Interviewer: The target is bacterial desulfoferrodoxin: MMNLNVSGVIIDMYYKSMVKGGLIMISFYRCELCGNIVGLIKSGGGKLVCCGKEMTKLEANTTDAAQEKHVPVAVRENGQIHVTVGSVEHPMANEHYIEWIAVVSDKGTERVSLSPGDKPKAFFVDKGKAIVYAYCNLHGLWKTEI

The starting antibody Fv has heavy (HC) and light (LC) chains, each numbered sequentially: VH: EVQLEQSGAELMKPGASVKISCKATGYGATLGNIEWIKQRPGHSLEWIGEIAPSDGDAYYNEKVKGKVTFTADASSNTAYMQLSSLTSEDSAVYYCARGYLGNYYWGQGTTLTVSS VL: DIELTQSPATLSVTPGDSVSLSCRASQSVTQALHWYQQKSHESPRLLIKYANTLASGIPSRFSGSGSGTDFTLSINSVETEDFGVYFCQQDKRYPVTFGGGTKLDIK

Predicted complex (target, then binder):
Amino acid sequence: MMNLNVSGVIIDMYYKSMVKGGLIMISFYRCELCGNIVGLIKSGGGKLVCCGKEMTKLEANTTDAAQEKHVPVAVRENGQIHVTVGSVEHPMANEHYIEWIAVVSDKGTERVSLSPGDKPKAFFVDKGKAIVYAYCNLHGLWKTEI
Amino acid sequence: EVQLEQSGAELMKPGASVKISCKATGYGATLGNIEWIKQRPGHSLEWIGEIAPSDGDAYYNEKVKGKVTFTADASSNTAYMQLSSLTSEDSAVYYCARGYLGNYYWGQGTTLTVSS
Amino acid sequence: DIELTQSPATLSVTPGDSVSLSCRASQSVTQALHWYQQKSHESPRLLIKYANTLASGIPSRFSGSGSGTDFTLSINSVETEDFGVYFCQQDKRYPVTFGGGTKLDIK
């Protein structure tokens, strides 16, 4: 660990062993001052700062709000994943709506943006085991595994 | 499987009010929105709006604002649509419908006739 | 509101013919476009969901295609039970809207 020698082969092997067999984990962070949301594709161990403050890591399914309106419901059919948020549809008003729905699998991430007036639904190509996320502008991040 | 049973046909006079019911039964009946759809004879379908029976949260088509009020009784899994100040334009078949787990279920329809 | 325009209004065919029914949206609905069949004195029946997915119990002679604003319902070899009215519906945005319908008649 004291040596500066960085072999491309060693780093490449270490990286590959960290990304094995399972879902690639993506963390979401939010700035509590400006509302910026970022997805962290690769953790390098540093801190994320926005507006002079450390960004808040979003923990899915932790906000005290209606579970039946926020936890996404996903159905596989005809090679697609059909998502509705949630088992009781979430409102889609200007002041309170689902901003986006995302599917994260070992094949990558797909995100569908929603606007007020859209129904809280999206569809994706089914690429196997995945985590489905939904983000509410008032009640934060929610997820289900599929 | 979800089943939707609507109240029977209604014959009403102009200016009256009427309340049509839609009772959901079967697996998952308490967990989804009930939608209401109007169909005048020889016309297409018109979406009126929807209500969540669990808490009464409702969304109305702007075209029916002031004409229609949705209510629900979560304990009986029953949604209601009230139409007020009836006119001949309100004569139609009214359907309730519900989506659940990738399927979409319709009630049998309630015929409303508004006649002098 | 998103308008759905169906054409033709009426289509007269002989059983065994193959037909295509058109639905055009005034703005993109992505794949949130569904097809219904309604026979006289009956509730509508879902045929195709999300533009191209057969609903449960629907015969494989029905198929759907399309993207964005232009959608097609196809019936390969029409059977006598297929006569009735066909509606498209979008649920991408509130309010949910339906097309004016295509009546499929026996020639």
């Amino acid at each position: 660990m004291m040596n500066l020698n960085v072999s491309g082969v060693i780093i490449d092997m270490y990286y590959k062993s960290m990304v094995k067999g399972g879902l690639i984990m993506i963390s979401f962070y939010r700035c509590e001052l400006c509302g910026n949301i970022v997805g962290l594709i690769k953790s390098g161990g540093g801190k994320l700062v926005c507006c002079g403050k450390e960004m808040t890591k979003l923990e899915a399914n932790t906000t005290d709000a209606a579970q039946e309106k926020h936890v996404p419901v996903a159905v596989r059919e005809n090679g697609q994943i059909h998502v509705t948020v949630g088992s009781v549809e979430h409102p889609m008003a200007n002041e309170h709506y689902i901003e986006w729905i995302a599917v994260v699998s070992d094949k990558g991430t797909e995100r569908v943006s929603l606007s007020p007036g859209d129904k809280p639904k999206a569809f994706f190509v089914d690429k196997g085991k995945a985590i489905v996320y939904a983000y509410c502008n008032l009640h934060g991040l929610w997820k289900t595994e599929i | 499987e979800v089943q939707l049973e609507q109240s029977g046909a209604e014959l009403m006079k102009p200016g009256a009010s009427v309340k049509i019911s839609c009772k959901a039964t079967g697996y998952g009946a308490t967990l989804g929105n009930i939608e209401w759809i109007k169909q005048r004879p020889g016309h297409s379908l018109e979406w009126i709006g929807e209500i969540a029976p669990s808490d009464g949260d409702a969304y109305y088509n702007e075209k029916v604002k002031g004409k229609v009020t949705f209510t629900a009784d979560a304990s009986s899994n029953t949604a209601y649509m009230q139409l007020s100040s009836l006119t001949s334009e309100d004569s139609a078949v009214y359907y309730c419908a519900r989506g659940y787990l990738g399927n979409y279920y319709w009630g049998q329809g309630t015929t409303l006739t508004v006649s002098s | 509101d998103i308008e759905l325009t169906q054409s033709p209004a009426t289509l007269s065919v002989t059983p065994g013919d193959s037909v295509s029914l058109s639905c055009r949206a005034s703005q993109s609905v992505t794949q949130a476009l569904h097809w219904y069949q309604q026979k006289s004195h009956e509730s509508p029946r879902l045929l195709i969901k999300y533009a191209n997915t057969l609903a449960s119990g629907i015969p494989s002679r029905f198929s759907g295609s399309g993207s964005g604003t232009d959608f097609t319902l196809s019936i390969n070899s029409v059977e006598t039970e297929d006569f009735g009215v066909y509606f498209c519906q979008q649920d991408k945005r509130y309010p949910v809207t339906f097309g004016g319908g295509t009546k499929l008649d026996i020639k």

Designer: All structures and outcomes here are computed predictions, not measurements.

Interviewer: How would binding shift with HC Asn33 to Phe and Asp57 to Ile?

Designer: It is predicted to weaken, so the starting design remains the current lead. In CDR-H1, Phe33 rests against target Glu89, but in CDR-H2, Ile57 gives up a salt bridge to target Lys69, which may cost more.

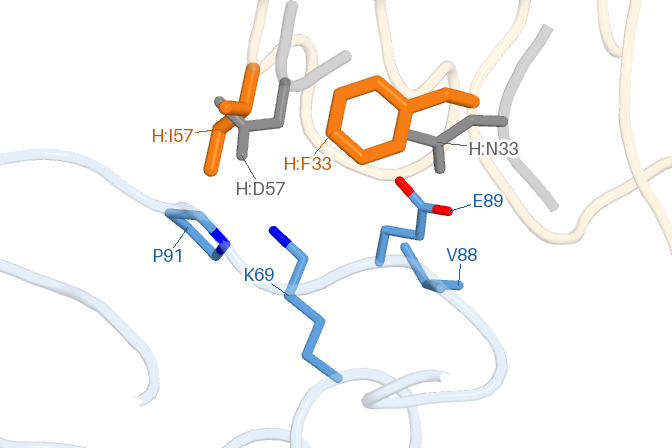
HC Asn33 to Phe and Asp57 to Ile, old side chains gray and new orange, with target Lys69 and Glu89 in blue. These views use one predicted model apiece and draw its polar contacts as dashes; some don't hold up in repeat predictions, and the text doesn't count them.

Interviewer: What are HC Leu31 to Val and Asp55 to Leu likely to do?

Designer: Likely nothing, so neither is kept. Val31 gains contact with target Ser87. Leu55 trades a salt bridge to target Lys69 for packing against Glu68, Lys69 and Val88, perhaps an even exchange.

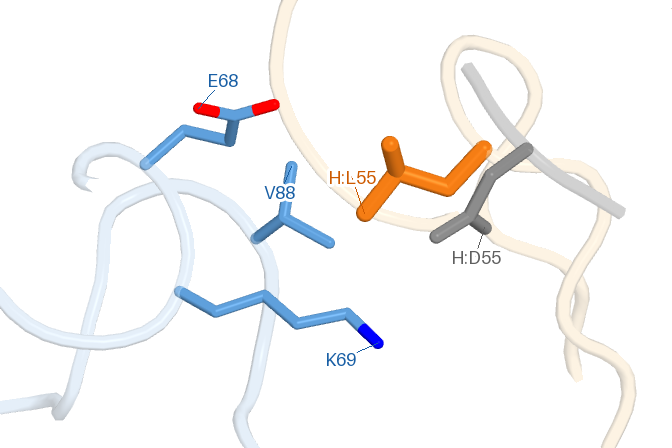
HC Asp55 to Leu, with target Glu68, Lys69 and Val88.

Interviewer: Is complex formation favoured or disfavoured by HC Leu31 to Met and Gly32 to Ala?

Designer: Neither, in the prediction, and the current lead stands. Met31 only grazes target Ser87 and Val88, while Ala32, like the glycine, hardly reaches Ser87.

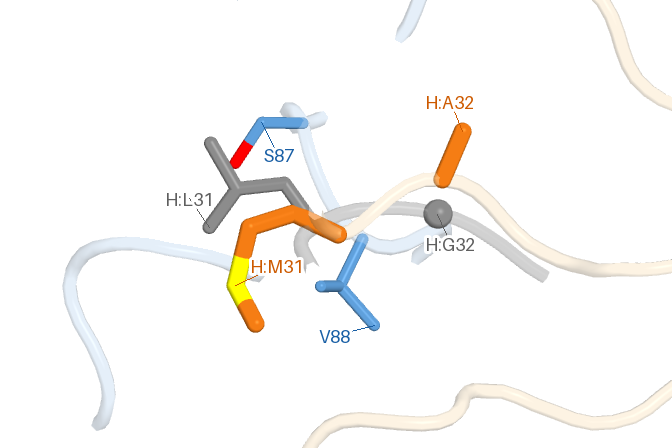
HC Leu31 to Met and Gly32 to Ala, with target Ser87 and Val88.

Interviewer: How would binding respond to HC Thr30 to Asn and Tyr100 to Phe?

Designer: It is predicted to strengthen, making this the current lead. In CDR-H3, Phe100 settles against target Ser87, where tyrosine had no lasting contact, and HC Gly32 gains a backbone hydrogen bond to that serine. Position 30 stays off the target. Losing the hydroxyl may help seat the ring, though the trial doesn't separate the mutations.

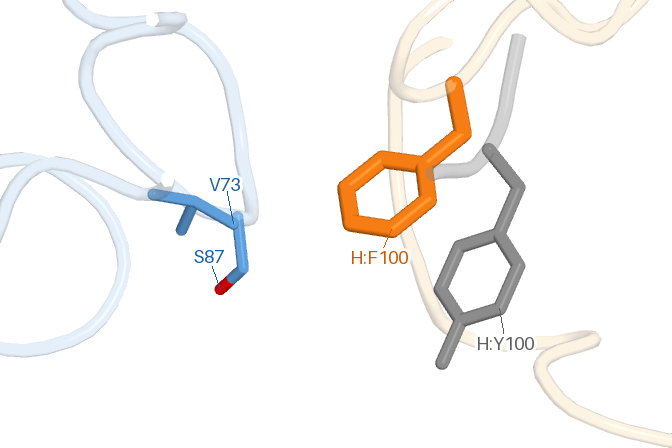
HC Tyr100 to Phe, with target Val73 and Ser87.

Interviewer: What should HC Asp57 to Asn, HC Phe100 to Leu and LC Tyr94 to Met do to binding?

Designer: Likely diminish it, so they are dropped. Asn57 loses the bridge to target Lys69, and Leu100 loses target Ser87. In CDR-L3, Met94 keeps the backbone bond to target Gly117 but lets go of Asp118. A new hydrogen bond from HC Asn33 to target Glu89 apparently can't compensate.

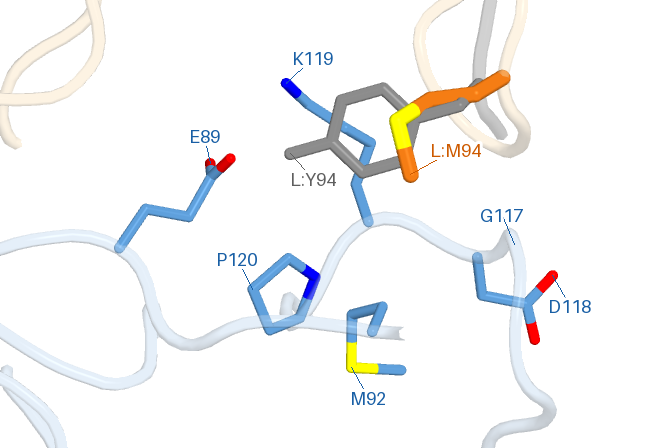
LC Tyr94 to Met, with target Gly117, Asp118 and Lys119.

Interviewer: Is the complex favoured or disfavoured by HC Asp57 to Asn and Leu101 to Phe?

Designer: Disfavoured, as modelled, so neither stays. Phe101 lies against target Val73 and Val75 just as leucine does. Suspicion falls on neutral Asn57, which cannot form the salt bridge to target Lys69.

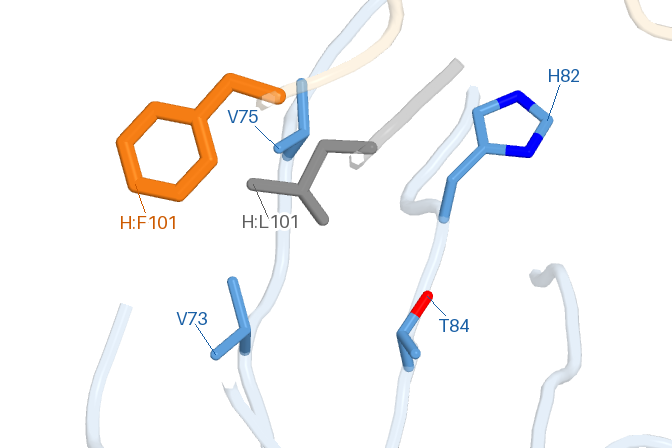
HC Leu101 to Phe, with target Val73 and Val75.

Interviewer: How would binding change with HC Asp55 to Ser and Asp57 to Ser?

Designer: It is expected to weaken sharply, and the current lead holds. No reliable bound arrangement emerges, plausibly because short, neutral serines replace both acidic partners of target Lys69.

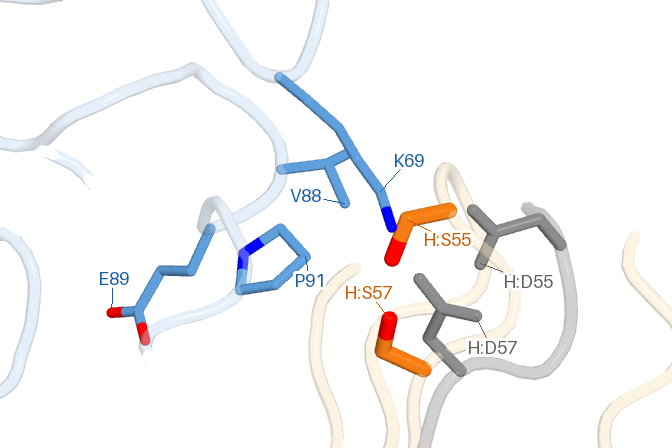
HC Asp55 to Ser and Asp57 to Ser, overlaid on the current lead's pose, with target Lys69.

Interviewer: What is the likely effect of HC Leu31 to Val, HC Asp55 to Asn and LC Val96 to Ile?

Designer: Weaker predicted binding, so none is kept. Ile96 meets target Lys119 more fully, and position 31 still just brushes target Ser87. But Asn55 forfeits the bridge to target Lys69, HC Gly32 loses its backbone bond, and LC Tyr94 slips off target Asp118.

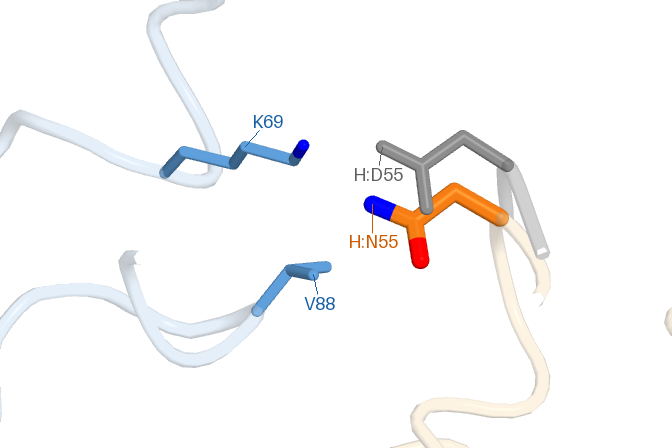
HC Asp55 to Asn, with target Lys69 and Val88.

Interviewer: Do HC Leu31 to Lys and Leu101 to Ile favour or disfavour the complex?

Designer: Neither, by the prediction, so the current lead is unchanged. Lys31 loses a faint contact, Ile101 adds target Thr84 to Val73 and Val75, and LC Tyr94 gains a hydrogen bond to target Glu89. The contacts don't explain why no benefit follows.

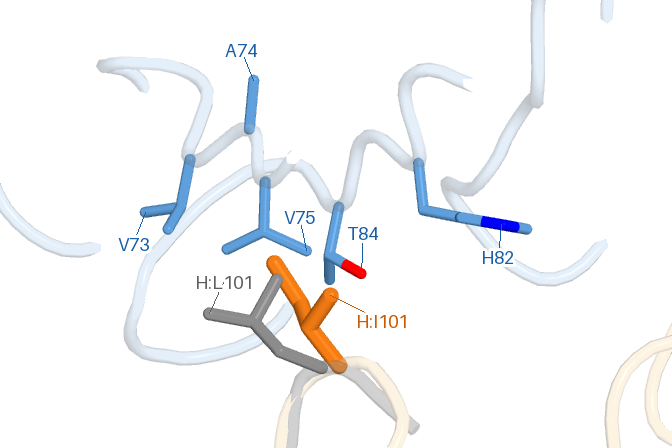
HC Leu101 to Ile, with target Val73, Val75 and Thr84.

Interviewer: How would binding shift with HC Asn30 to Lys and Asp57 to Ala?

Designer: It is predicted to weaken, and both are discarded. Position 30 has no stable contact either way, so alanine's loss of the bridge to target Lys69 is the likelier cause.

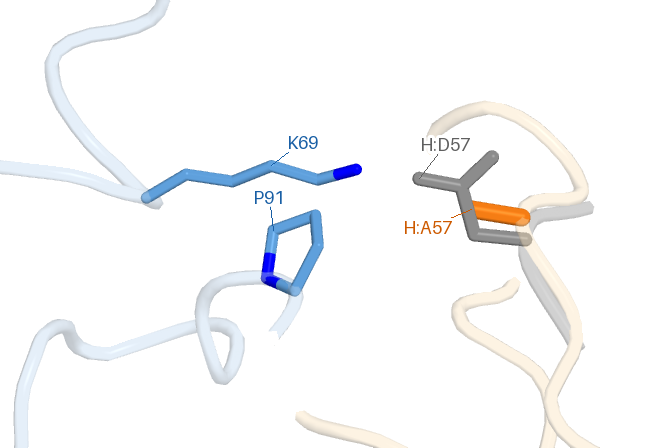
HC Asp57 to Ala, with target Lys69 and Pro91.

Interviewer: What are LC Thr30 to Val and Ala55 to Arg likely to do to binding?

Designer: They are expected to enhance it, and both join the current lead. In CDR-L1, Val30 sits against target Phe123, which threonine only skims; a methyl in place of a hydroxyl plausibly suits that ring. Position 55 in CDR-L2 stays off the target, though arginine could contribute indirectly.

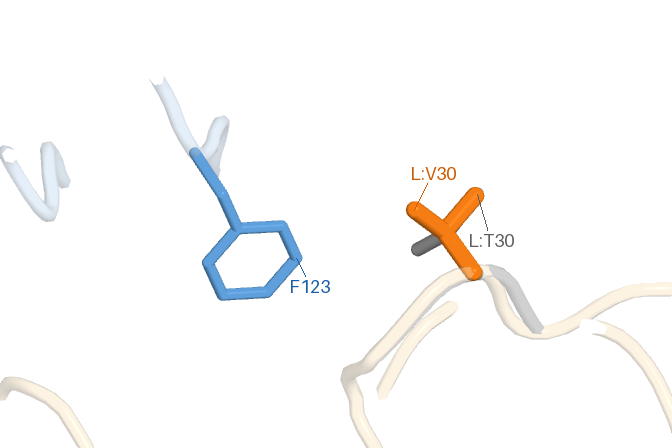
LC Thr30 to Val, with target Phe123.

Interviewer: Is the complex favoured or disfavoured by HC Ala52 to Trp, LC Lys92 to Glu and LC Val96 to Glu?

Designer: Strongly disfavoured in the prediction, so none carries forward. With no dependable pose, the old contacts are the only clues. Glu92 puts a like charge where lysine bridges to target Asp118, tryptophan may crowd target Val88, and Glu96 may bury a charge, even with target Lys119 nearby.

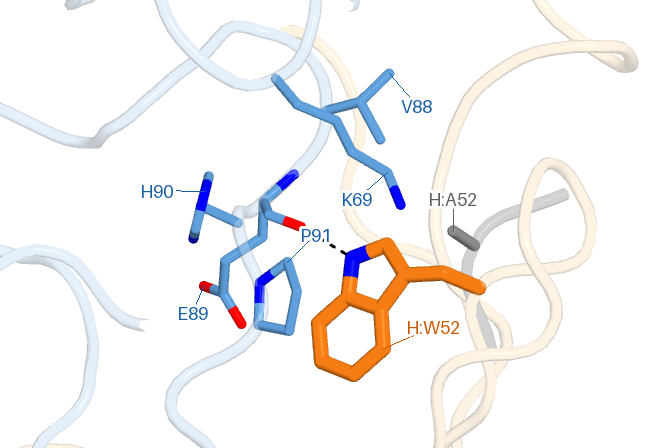
HC Ala52 to Trp, with target Lys69, Val88 and Glu89.

Interviewer: How would binding respond to HC Phe100 to Thr and LC Arg93 to Leu?

Designer: It is predicted to weaken greatly, leaving the current lead in place. The antibody can't be placed with confidence. Threonine is probably too small to cover target Val73, Thr84 and Ser87 as Phe100 now does, and leucine cannot reproduce arginine's bridge to target Asp118 or its hydrogen bond to the Pro116 backbone.

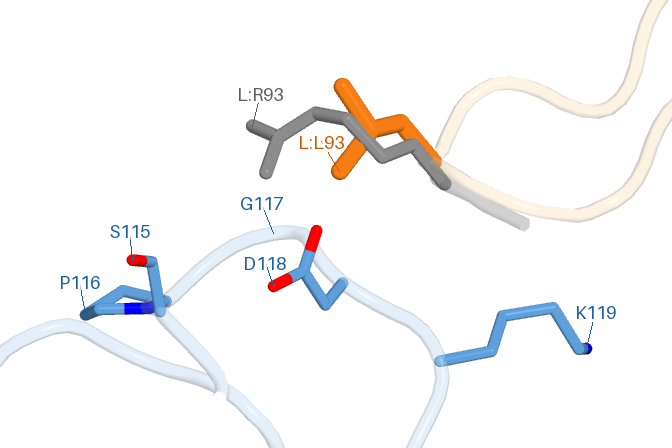
LC Arg93 to Leu, overlaid on the current lead's pose, with target Pro116 and Asp118.

Interviewer: What should LC Gln31 to Ile, Asn52 to Ser and Thr53 to Ile do to binding?

Designer: Enhance it, as modelled, and this becomes the current lead. Ile31 exchanges a hydrogen bond to target Gln80 for contact with Phe123. Ser52 preserves the hydrogen bond to target Asn78, while Ile53 loses its own but lies along target Glu77 and Asn78. Together, the added packing seems to outweigh the lost bonds.

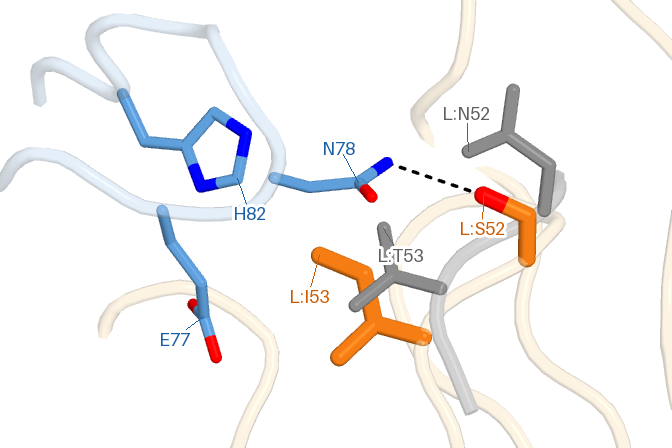
LC Asn52 to Ser and Thr53 to Ile, with target Glu77 and Asn78.

Interviewer: Do HC Phe100 to Leu and LC Ala32 to Lys favour or disfavour the complex?

Designer: They are predicted to disfavour it heavily, so neither is adopted. No trustworthy pose results. Leucine removes the ring covering target Val73, Thr84 and Ser87, and a long, charged lysine probably fits poorly where alanine nestles against target Phe123.

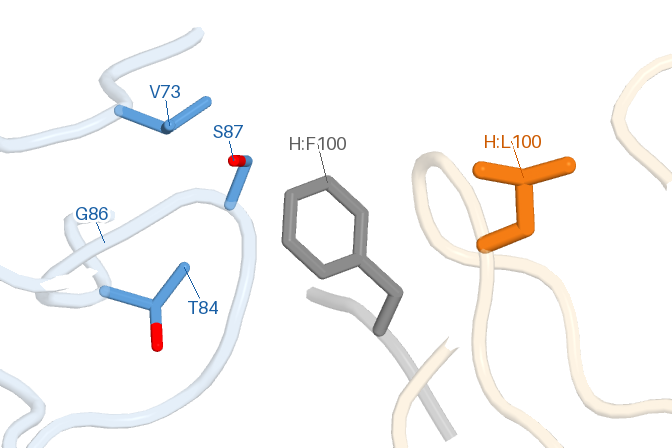
HC Phe100 to Leu, overlaid on the current lead's pose, with target Val73, Thr84 and Ser87.

Interviewer: Which design is best overall?

Designer: The one with HC Asn30 and Phe100 plus LC Val30, Ile31, Ser52, Ile53 and Arg55, predicted to bind far better than the start: VH: EVQLEQSGAELMKPGASVKISCKATGYGANLGNIEWIKQRPGHSLEWIGEIAPSDGDAYYNEKVKGKVTFTADASSNTAYMQLSSLTSEDSAVYYCARGFLGNYYWGQGTTLTVSS VL: DIELTQSPATLSVTPGDSVSLSCRASQSVVIALHWYQQKSHESPRLLIKYASILRSGIPSRFSGSGSGTDFTLSINSVETEDFGVYFCQQDKRYPVTFGGGTKLDIK

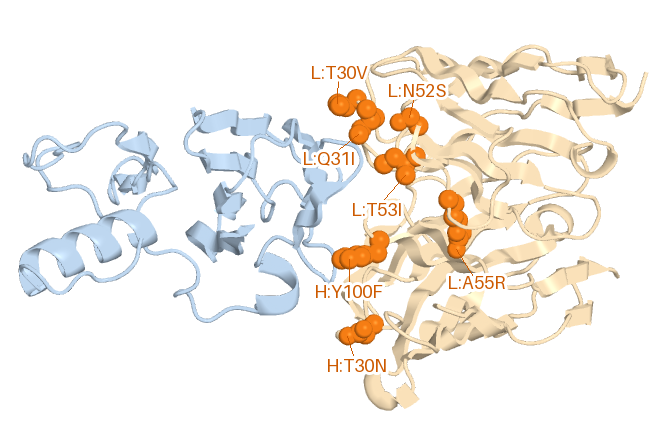
The final complex, target pale blue and binder pale orange, with mutated side chains as orange spheres.

Interviewer: What does this target want from a binder?

Designer: The predictions favour matched charges: HC Asp55 and Asp57 at target Lys69, HC Glu50 at target Lys119, LC Asp91 at target Lys121, LC Lys49 at target Glu77, and LC Lys92 and Arg93 at target Asp118. Backbone bonds from HC Gly32 and LC Lys92 and Tyr94 hold the target's loops.

They also favour nonpolar packing: phenylalanine at HC 100 and leucine or isoleucine at HC 101 against the target's strands, LC Val30, Ile31 and a small Ala32 around target Phe123, and LC Ile53 beside hydrogen-bonding Ser52 at target Asn78.

They argue against replacing HC Asp57 or Phe100, whereas HC 55 seems to tolerate leucine. Bulk at HC 52, charge at LC 32 or 96, and losing the positive charges at LC 92 and 93 also look risky, though each appears only alongside other mutations.